Side chain replacements in an antibody Fv against an Smr domain-containing protein

The target is an Smr domain-containing protein from Bacillota: MERSWQGIIVLDLHGKNAYQARIAVDAALRRADRGVYRLRVIHGHNRGTVLRDLLSTYAAHEKVLRVAQYNAGTTDLILREM

The starting Fv, with its heavy chain (HC) and light chain (LC) each numbered sequentially, is: VH: QVQLVQSGAEVKKPGASVKVSCKASGYTFTNYIMHWVRQAPGQGLEWMGRIDLLSGDIKYAPRLQDRVTMTRDTSTSTVYMELSSLRSEDTAVYYCARSPGAEAAGPDVWGQGTTVTVSS VL: DVVMTQSPLSLPVTLGQPASISCKSSQSLLNKYGTNYLNWFQQRPGQSPRRLIYKASILDSGVPDRFSGSGSGTDFTLKISRVEAEDVGVYYCMQTRHYPPTFGQGTRLEIK

Backbone model:
């Protein structure tokens, strides 16, 4: 997990299957403190849409306000509105 | 399009078992949880259990845990529910229904239902 | 098990008038992040249930905006601003915070 600027955590899922990705995303969400307003998840698109589709289900997560598809390989989980 | 298609109606005698199938299409099967919910004639909804299709984790309703078994076949995107030692009060419509893995949301897509009639 | 109590159980409504359905939980459905684990379903006659609302107030895609959900903790409300003929059916609340998940007993909405 990489920290980024201004309350955004960037998480790179390259090389992970869906199960590993869920573990990583859930862990990042648990560690996000109140200063983190967005989790930006890099998942790629060259191996189909499995990870993108997994991330779309996070609209139902208890800490997630909404899910925003930034592009084909990147999805944002919005935790709070700025 | 997202769809859950269930096996057809069943008529069973008391003491028998029934196995209902639920085939998913139009979405990534393993990213979701599959629930089973039943509805006796003229009555409300009763949750029976669920299987997390990504992890394989299963939870059964405590009232049914001794008689219900849920399995999956990821190669055919199919979930099965088997209820044993059937009684007349098991007569109901049985639904499969998917939900995201997070527990804050209940099932969003439901199958068409499978009528199971238990009579002597 | 968490008991979900709906009222009224039968709700006759005139077309075009509002309707309101209450759902009360025997335990809080609110977590420390402000999320309520409460869902609303509609079951039209002869059909499977359809989810209308999750997280107490978030409307599903494709659900008409005359439906809304509100409430927190133990007290929740589903509102229909102007009832239409297609709204006839039974409405269920469902909690998913506590195991096992449980449903309310249902509210039958009828056109009078």
């Amino acid at each position: 997990m990489e920290r980024s600027w201004q309350g955004i955590i960037v998480l790179d899922l390259h090389g992970k299957n869906a199960y590993q990705a869920r573990i990583a995303v859930d862990a990042a969400l648990r560690r996000a403190d109140r200063g983190v307003y967005r989790l930006r998840v890099i998942h790629g698109h060259n191996r189909g849409t499995v990870l993108r589709d997994l991330l779309s289900t996070y609209a139902a997560h208890e800490k997630v306000l909404r899910v925003a598809q930034y592009n084909a390989g990147t999805t944002d989980l919005i935790l709070r509105e700025m | 399009q997202v769809q859950l298609v269930q096996s057809g109606a069943e008529v069973k005698k008391p003491g028998a078992s029934v196995k209902v199938s639920c085939k998913a299409s139009g979405y990534t099967f393993t990213n979701y949880i599959m629930h089973w919910v039943r509805q006796a004639p003229g009555q409300g909804l009763e949750w029976m259990g669920r299987i997390d299709l990504l992890s394989g984790d299963i939870k059964y309703a405590p009232r049914l845990q001794d008689r219900v078994t849920m399995t999956r076949d990821t190669s055919t995107s199919t979930v099965y529910m088997e209820l044993s030692s059937l009684r007349s009060e098991d007569t109901a419509v049985y639904y499969c229904a998917r939900s995201p893995g997070a527990e804050a949301a209940g099932p969003d897509v439901w199958g068409q239902g499978t009528t199971v009639t238990v009579s002597s | 098990d968490v008991v979900m109590t709906q009222s009224p159980l039968s709700l006759p409504v005139t077309l075009g008038q509002p309707a309101s359905i209450s759902c009360k939980s025997s335990q809080s459905l609110l977590n420390k992040y402000g999320t309520n684990y409460l869902n609303w379903f509609q079951q039209r006659p002869g059909q499977s249930p359809r989810r209308l609302i999750y997280k107490a107030s978030i409307l599903d895609s494709g659900v008409p905006d005359r439906f809304s959900g509100s409430g927190s903790g133990t007290d929740f409300t589903l509102k229909i601003s102007r009832v239409e003929a297609e709204d006839v059916g039974v409405y269920y609340c469902m909690q998913t915070r506590h195991y096992p998940p449980t449903f309310g007993q249902g509210t039958r909405l009828e056109i009078k």

All structures and effects described here are computed predictions, and none has been measured.

The first mutant combines LC Y33E and LC Y37H, and is predicted to bind about as well as the starting design. Glutamate at LC 33 lies against target E62 and K63, as tyrosine does. The shorter histidine at LC 37 loses the hydrogen bond to target E62 and only grazes it, suggesting that this bond is dispensable here. The starting design remains the reference, the best design so far, on which each new mutant is built.

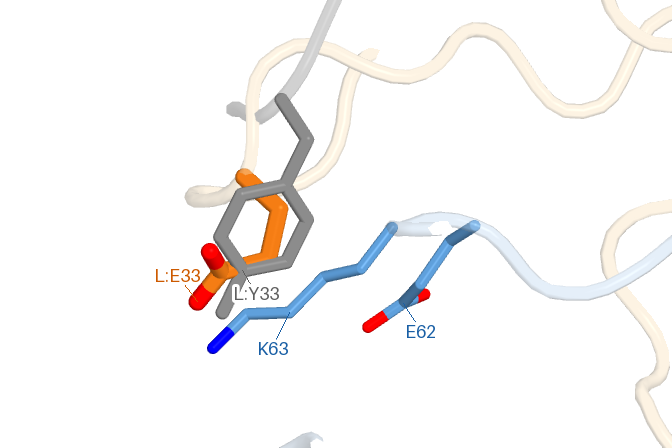
LC Y33E beside target E62 and K63, with the old side chain gray, the new one orange and target residues blue. Here and below, any dashes link polar atoms that lie close in one sampled model; some don't hold up in repeat predictions, and the text doesn't count them.

With HC A102P and LC I58Q, the modelled interface improves. Proline, in CDR-H3, keeps alanine's contacts with target A60 and H61 and also reaches T57 and Y58. Its ring restricts the backbone and may steady the loop. Neither residue at LC 58 makes lasting contact with the target, so proline is the likelier cause, though this pair cannot prove it. Both replacements enter the reference.

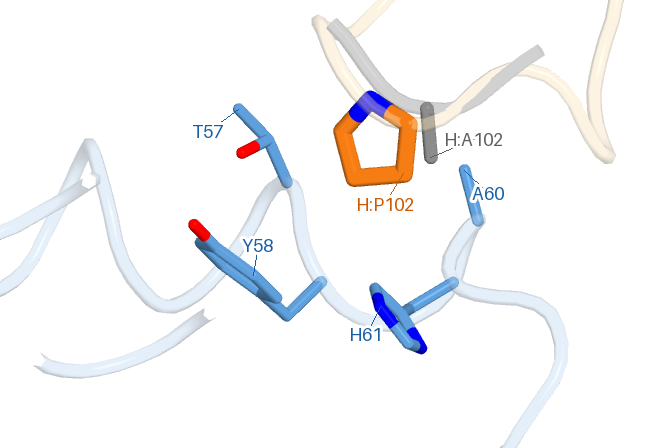
HC A102P with target T57, Y58, A60 and H61.

Next come HC P100M and HC E103Y, and the predicted effect is positive. Where glutamate only brushes target A60, tyrosine packs against target D26, Y58, A60 and H61 and hydrogen bonds to D26 and Y58. An aromatic ring plausibly covers this patch better than a carboxylate. Methionine retains target T57 but lets go of A60, while HC P102 shifts onto target R22. Both replacements are carried forward, their separate contributions unknown.

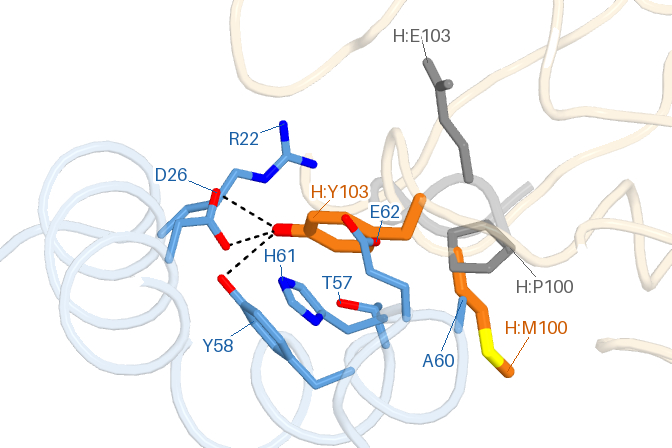
HC P100M and E103Y with target D26, T57, Y58, A60 and H61.

The mutant carrying HC N31D and HC L54Y is expected to be a far weaker binder. In the reference, HC N31 hydrogen bonds to the backbone of target V50, and HC L54 rests on target A18, Y19 and R22. The mutant cannot be placed reliably on the target, so blaming the added charge or the larger ring would be conjecture. Neither is kept.

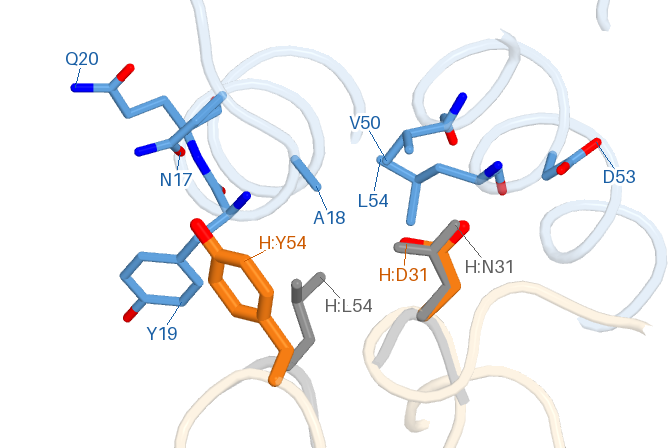
HC N31D and L54Y laid onto the reference pose, near target A18, Y19, V50, D53 and L54.

Pairing HC L54Q with LC K55R gives a large predicted loss. Glutamine gains a hydrogen bond to target R22 but gives up leucine's nonpolar contact with target A18. In CDR-L2, lysine bonds to the backbone of target A59, H61 and V64 near a helix end, whereas arginine misses H61. Lysine's compact charged tip may fit there better, although either replacement could be responsible. The reference stands.

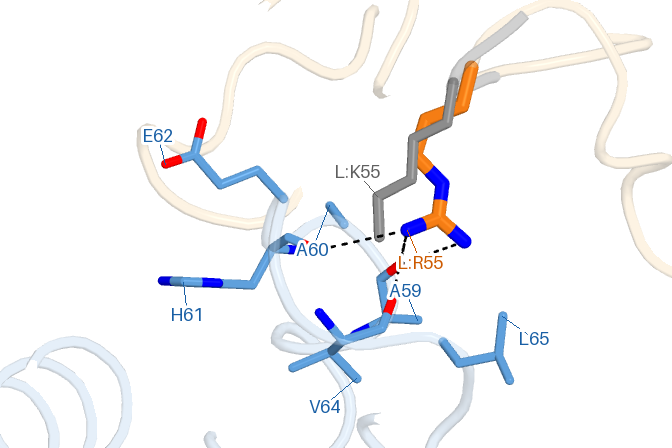
LC K55R with target A59, A60, H61 and V64.

When HC Y103F accompanies LC Y37T, the modelled interface deteriorates. Phenylalanine still lies on target Y58, A60 and H61, but it loses contact with D26 and has no hydroxyl for hydrogen bonding. Threonine at LC 37 appears too short to reach target E62. Because both sites lose contacts, the cost cannot be assigned to either, and the pair is dropped.

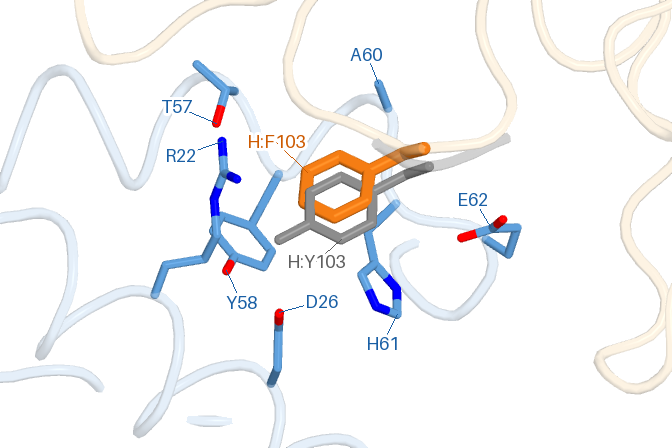
HC Y103F with target D26, Y58, A60 and H61.

HC P102A alone restores the original alanine, and this mutant is predicted to bind much worse. The contact with target R22 disappears, and neighboring HC Y103 stops packing against target D26. This single replacement isolates the value of proline, which may both touch the target and position the adjacent tyrosine. Proline stays.

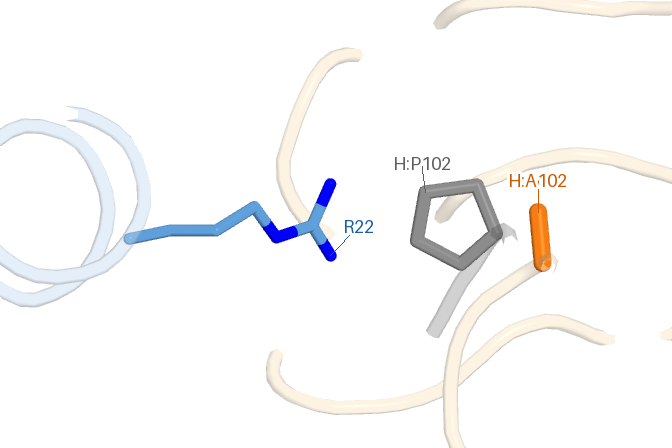
HC P102A beside target R22.

For HC G101L with LC Y37L, the predicted effect is strongly negative. Leucine at HC 101 adds packing on target R22 and a backbone hydrogen bond to target T57. However, HC Y103 loses its bond to target Y58, and HC A104 its backbone bond to target A60, suggesting that replacing glycine distorts the loop. Leucine at LC 37 touches target E62 but cannot hydrogen bond to it. Both are discarded.

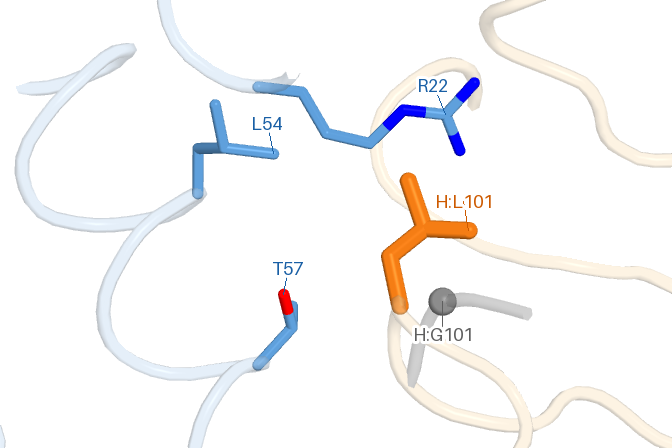
HC G101L with target R22, L54 and T57.

HC D52Y and HC S55R, both in CDR-H2, make the modelled interface deteriorate sharply. Aspartate's salt bridge with target R22 becomes a hydrogen bond from neutral tyrosine, and HC L54 and P102 lose their packing on that residue. Arginine at HC 55 touches target Y19, as serine does. Removing a negative charge and adding a positive one near target R22 is probably unfavorable. The reference is unchanged.

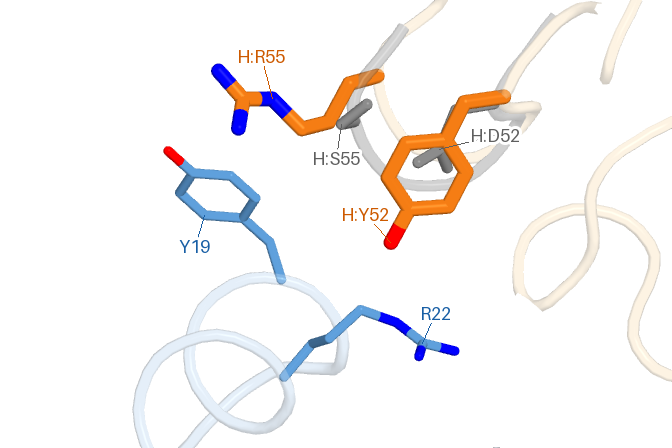
HC D52Y and S55R with target Y19 and R22.

A mutant with HC A104P and LC Y33F is expected to be a weaker binder. Proline touches target H61 and E62 but loses alanine's backbone hydrogen bond with target A60, as might be anticipated for a residue without an amide hydrogen. Phenylalanine keeps the contact with target K63 and adds E62, making proline the more plausible cause. Neither is adopted.

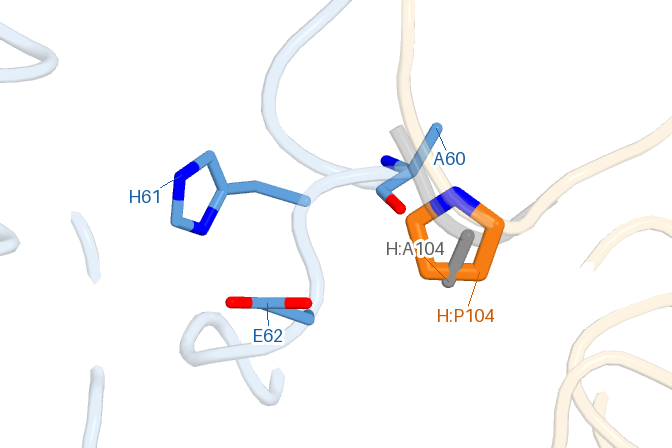
HC A104P with target A60, H61 and E62.

Combining HC Y32H with HC A104I produces a large predicted loss. The direct contacts do not explain it: histidine still touches target T57, and isoleucine preserves the backbone bond with target A60 and the packing on E62. Elsewhere, HC Y103 no longer packs against target D26, nor LC Y37 against target E62, perhaps because the branched isoleucine crowds its neighbors. This pair is set aside.

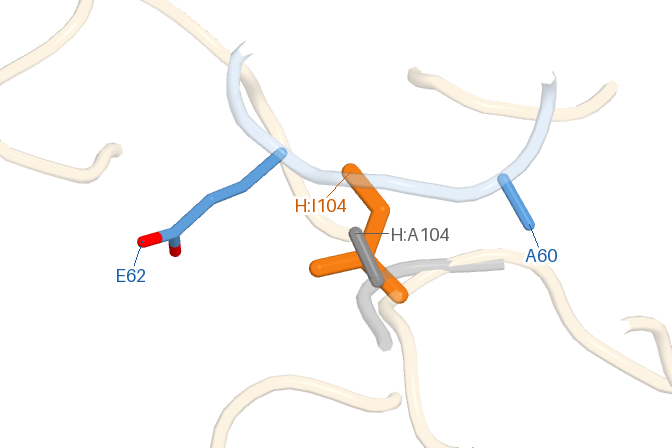
HC A104I with target A60 and E62.

HC T28F, in CDR-H1, yields a mutant that is predicted to bind better. Threonine touches target V50 and hydrogen bonds to target D53. Phenylalanine trades that bond for broader packing across target T49, V50 and D53, while HC N31 and Y32 now hydrogen bond to target D53. The ring seems to seat the whole loop against this helix. This mutant becomes the reference.

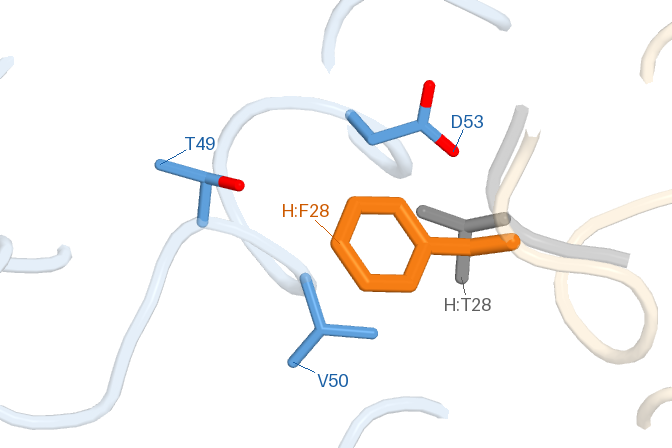
HC T28F with target T49, V50 and D53.

The predicted effect of HC P102W is negative. Tryptophan leaves target R22 and lies on target Y58, A60 and H61, the patch used by HC Y103. That tyrosine loses its hold on target Y58 and its packing on D26, so the two rings appear to compete for one surface. The reference keeps proline.

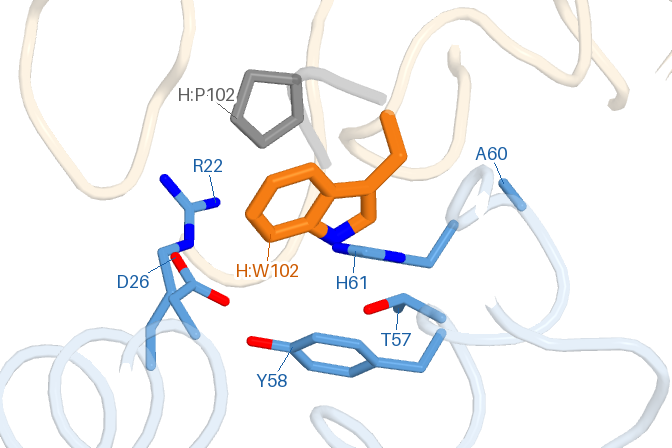
HC P102W with target R22, D26, Y58, A60 and H61.

With HC N31K and HC Y32K together, the Fv is expected to be a much weaker binder. The reference residues both hydrogen bond to target D53 and between them cover target L54 and T57. No dependable arrangement emerges for the mutant, so its contacts are unknown. Apparently, positive charge near an aspartate is no substitute for that close fit. The lysines are not retained.

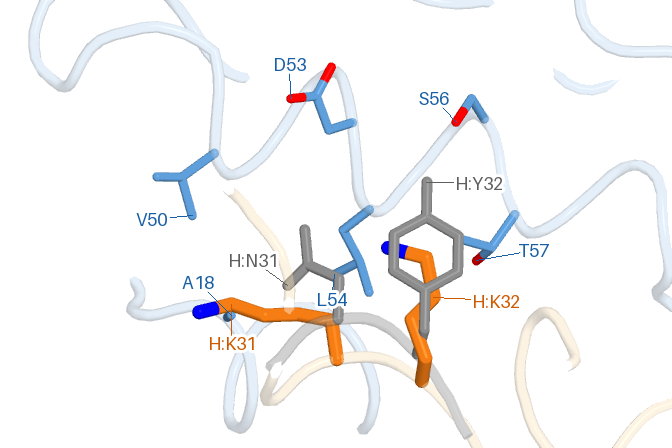
HC N31K and Y32K with target V50, D53, L54 and T57.

HC Y103W leaves predicted binding essentially unchanged. Tryptophan lacks tyrosine's hydrogen bonds to target D26 and Y58, but still covers target Y58, A60 and H61 and takes over the target R22 contact from HC P102. Its larger surface may compensate for the missing bonds, which would make aromatic coverage the common requirement. Tyrosine remains in the reference.

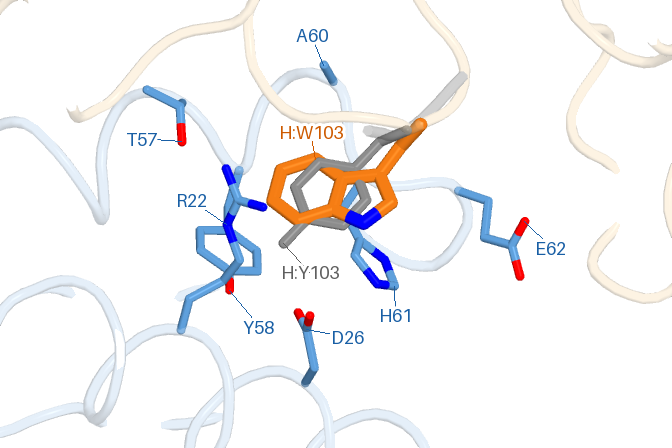
HC Y103W with target R22, D26, Y58, A60 and H61.

HC P102A plus HC Y103P moves the proline along by one position, and the modelled interface deteriorates. Alanine touches target A60 and H61, but the new proline hardly reaches A60 and replaces none of tyrosine's other interactions. The contacts do not explain why the loss is smaller than with HC P102A alone. Neither replacement is carried forward.

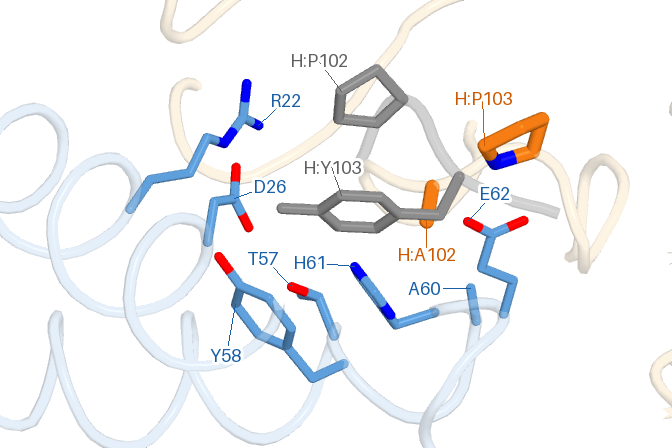
HC P102A and Y103P with target R22, D26, Y58, A60 and H61.

The mutant bearing HC N31Y and LC Y54L is predicted to bind far worse. Tyrosine keeps the bond to the target V50 backbone and reaches target A18, but HC positions 31 and 32 both lose their hydrogen bonds to target D53, and HC F28 leaves target T49. The added bulk may unseat CDR-H1. Framework position LC 54 only skims target A59 in either form, though an indirect effect is possible. The reference holds.

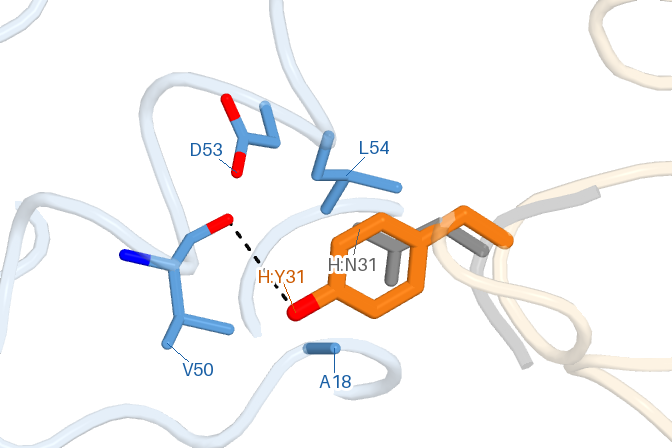
HC N31Y with target A18, V50, D53 and L54.

HC N31F with HC P102F brings a large predicted loss. Phenylalanine at HC 31 touches target A18 and L54 without asparagine's hydrogen bonds, and HC Y32 again loses target D53. At HC 102, the ring spreads over target R22, T57, Y58, A60 and H61. That wider packing apparently cannot make up for the lost polar bonds, the lost proline, or both. The pair is rejected.

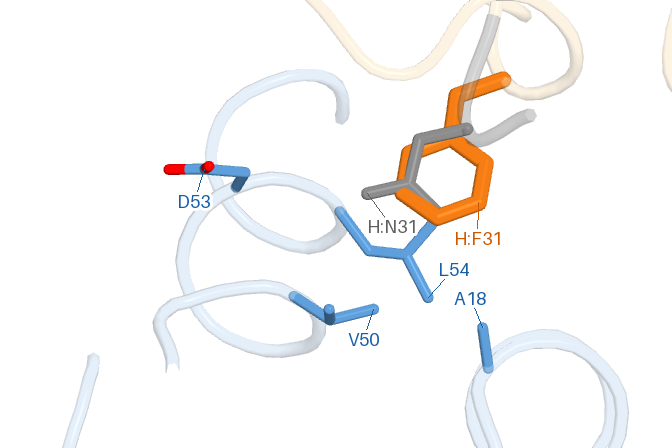
HC N31F with target A18, V50, D53 and L54.

The best design overall carries HC T28F, P100M, A102P and E103Y with LC I58Q, and is predicted to bind far better than the starting Fv: VH: QVQLVQSGAEVKKPGASVKVSCKASGYFFTNYIMHWVRQAPGQGLEWMGRIDLLSGDIKYAPRLQDRVTMTRDTSTSTVYMELSSLRSEDTAVYYCARSMGPYAAGPDVWGQGTTVTVSS VL: DVVMTQSPLSLPVTLGQPASISCKSSQSLLNKYGTNYLNWFQQRPGQSPRRLIYKASQLDSGVPDRFSGSGSGTDFTLKISRVEAEDVGVYYCMQTRHYPPTFGQGTRLEIK

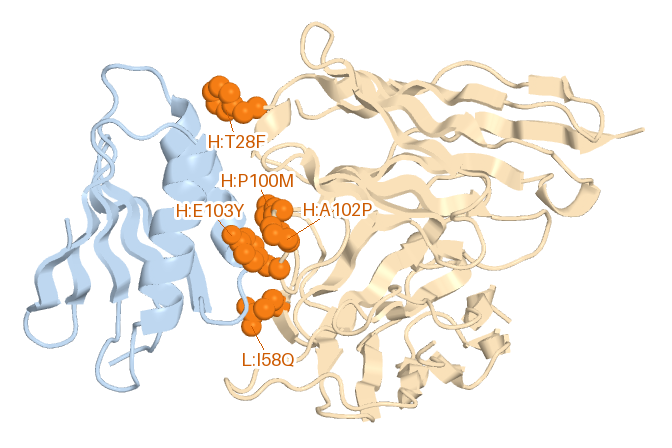
The final complex, with the target pale blue, the binder pale orange and side chains that differ from the start as orange spheres.

The predictions favor a binder that fits the target helix around D53 and T57 while also holding target R22 and the loop around E62. In CDR-H1, that means phenylalanine at HC 28 over target T49 and V50, with HC N31 and Y32 hydrogen bonding to target D53. In CDR-H3, it means proline at HC 102 followed by tyrosine or tryptophan over target Y58, A60 and H61. Paired replacements give less direct support for small residues at HC 101 and 104, an acid at HC 52 facing target R22, leucine at HC 54, and lysine at LC 55 against the target backbone. HC M100 and LC Q58 have no separately demonstrated benefit.

The predictions disfavor bulky or charged residues at HC 31, alanine or aromatics at HC 102, proline at HC 103 or 104, and a more positive CDR-H2. Added bulk appears to help where it complements the neighboring residues, and to hurt where it displaces their contacts.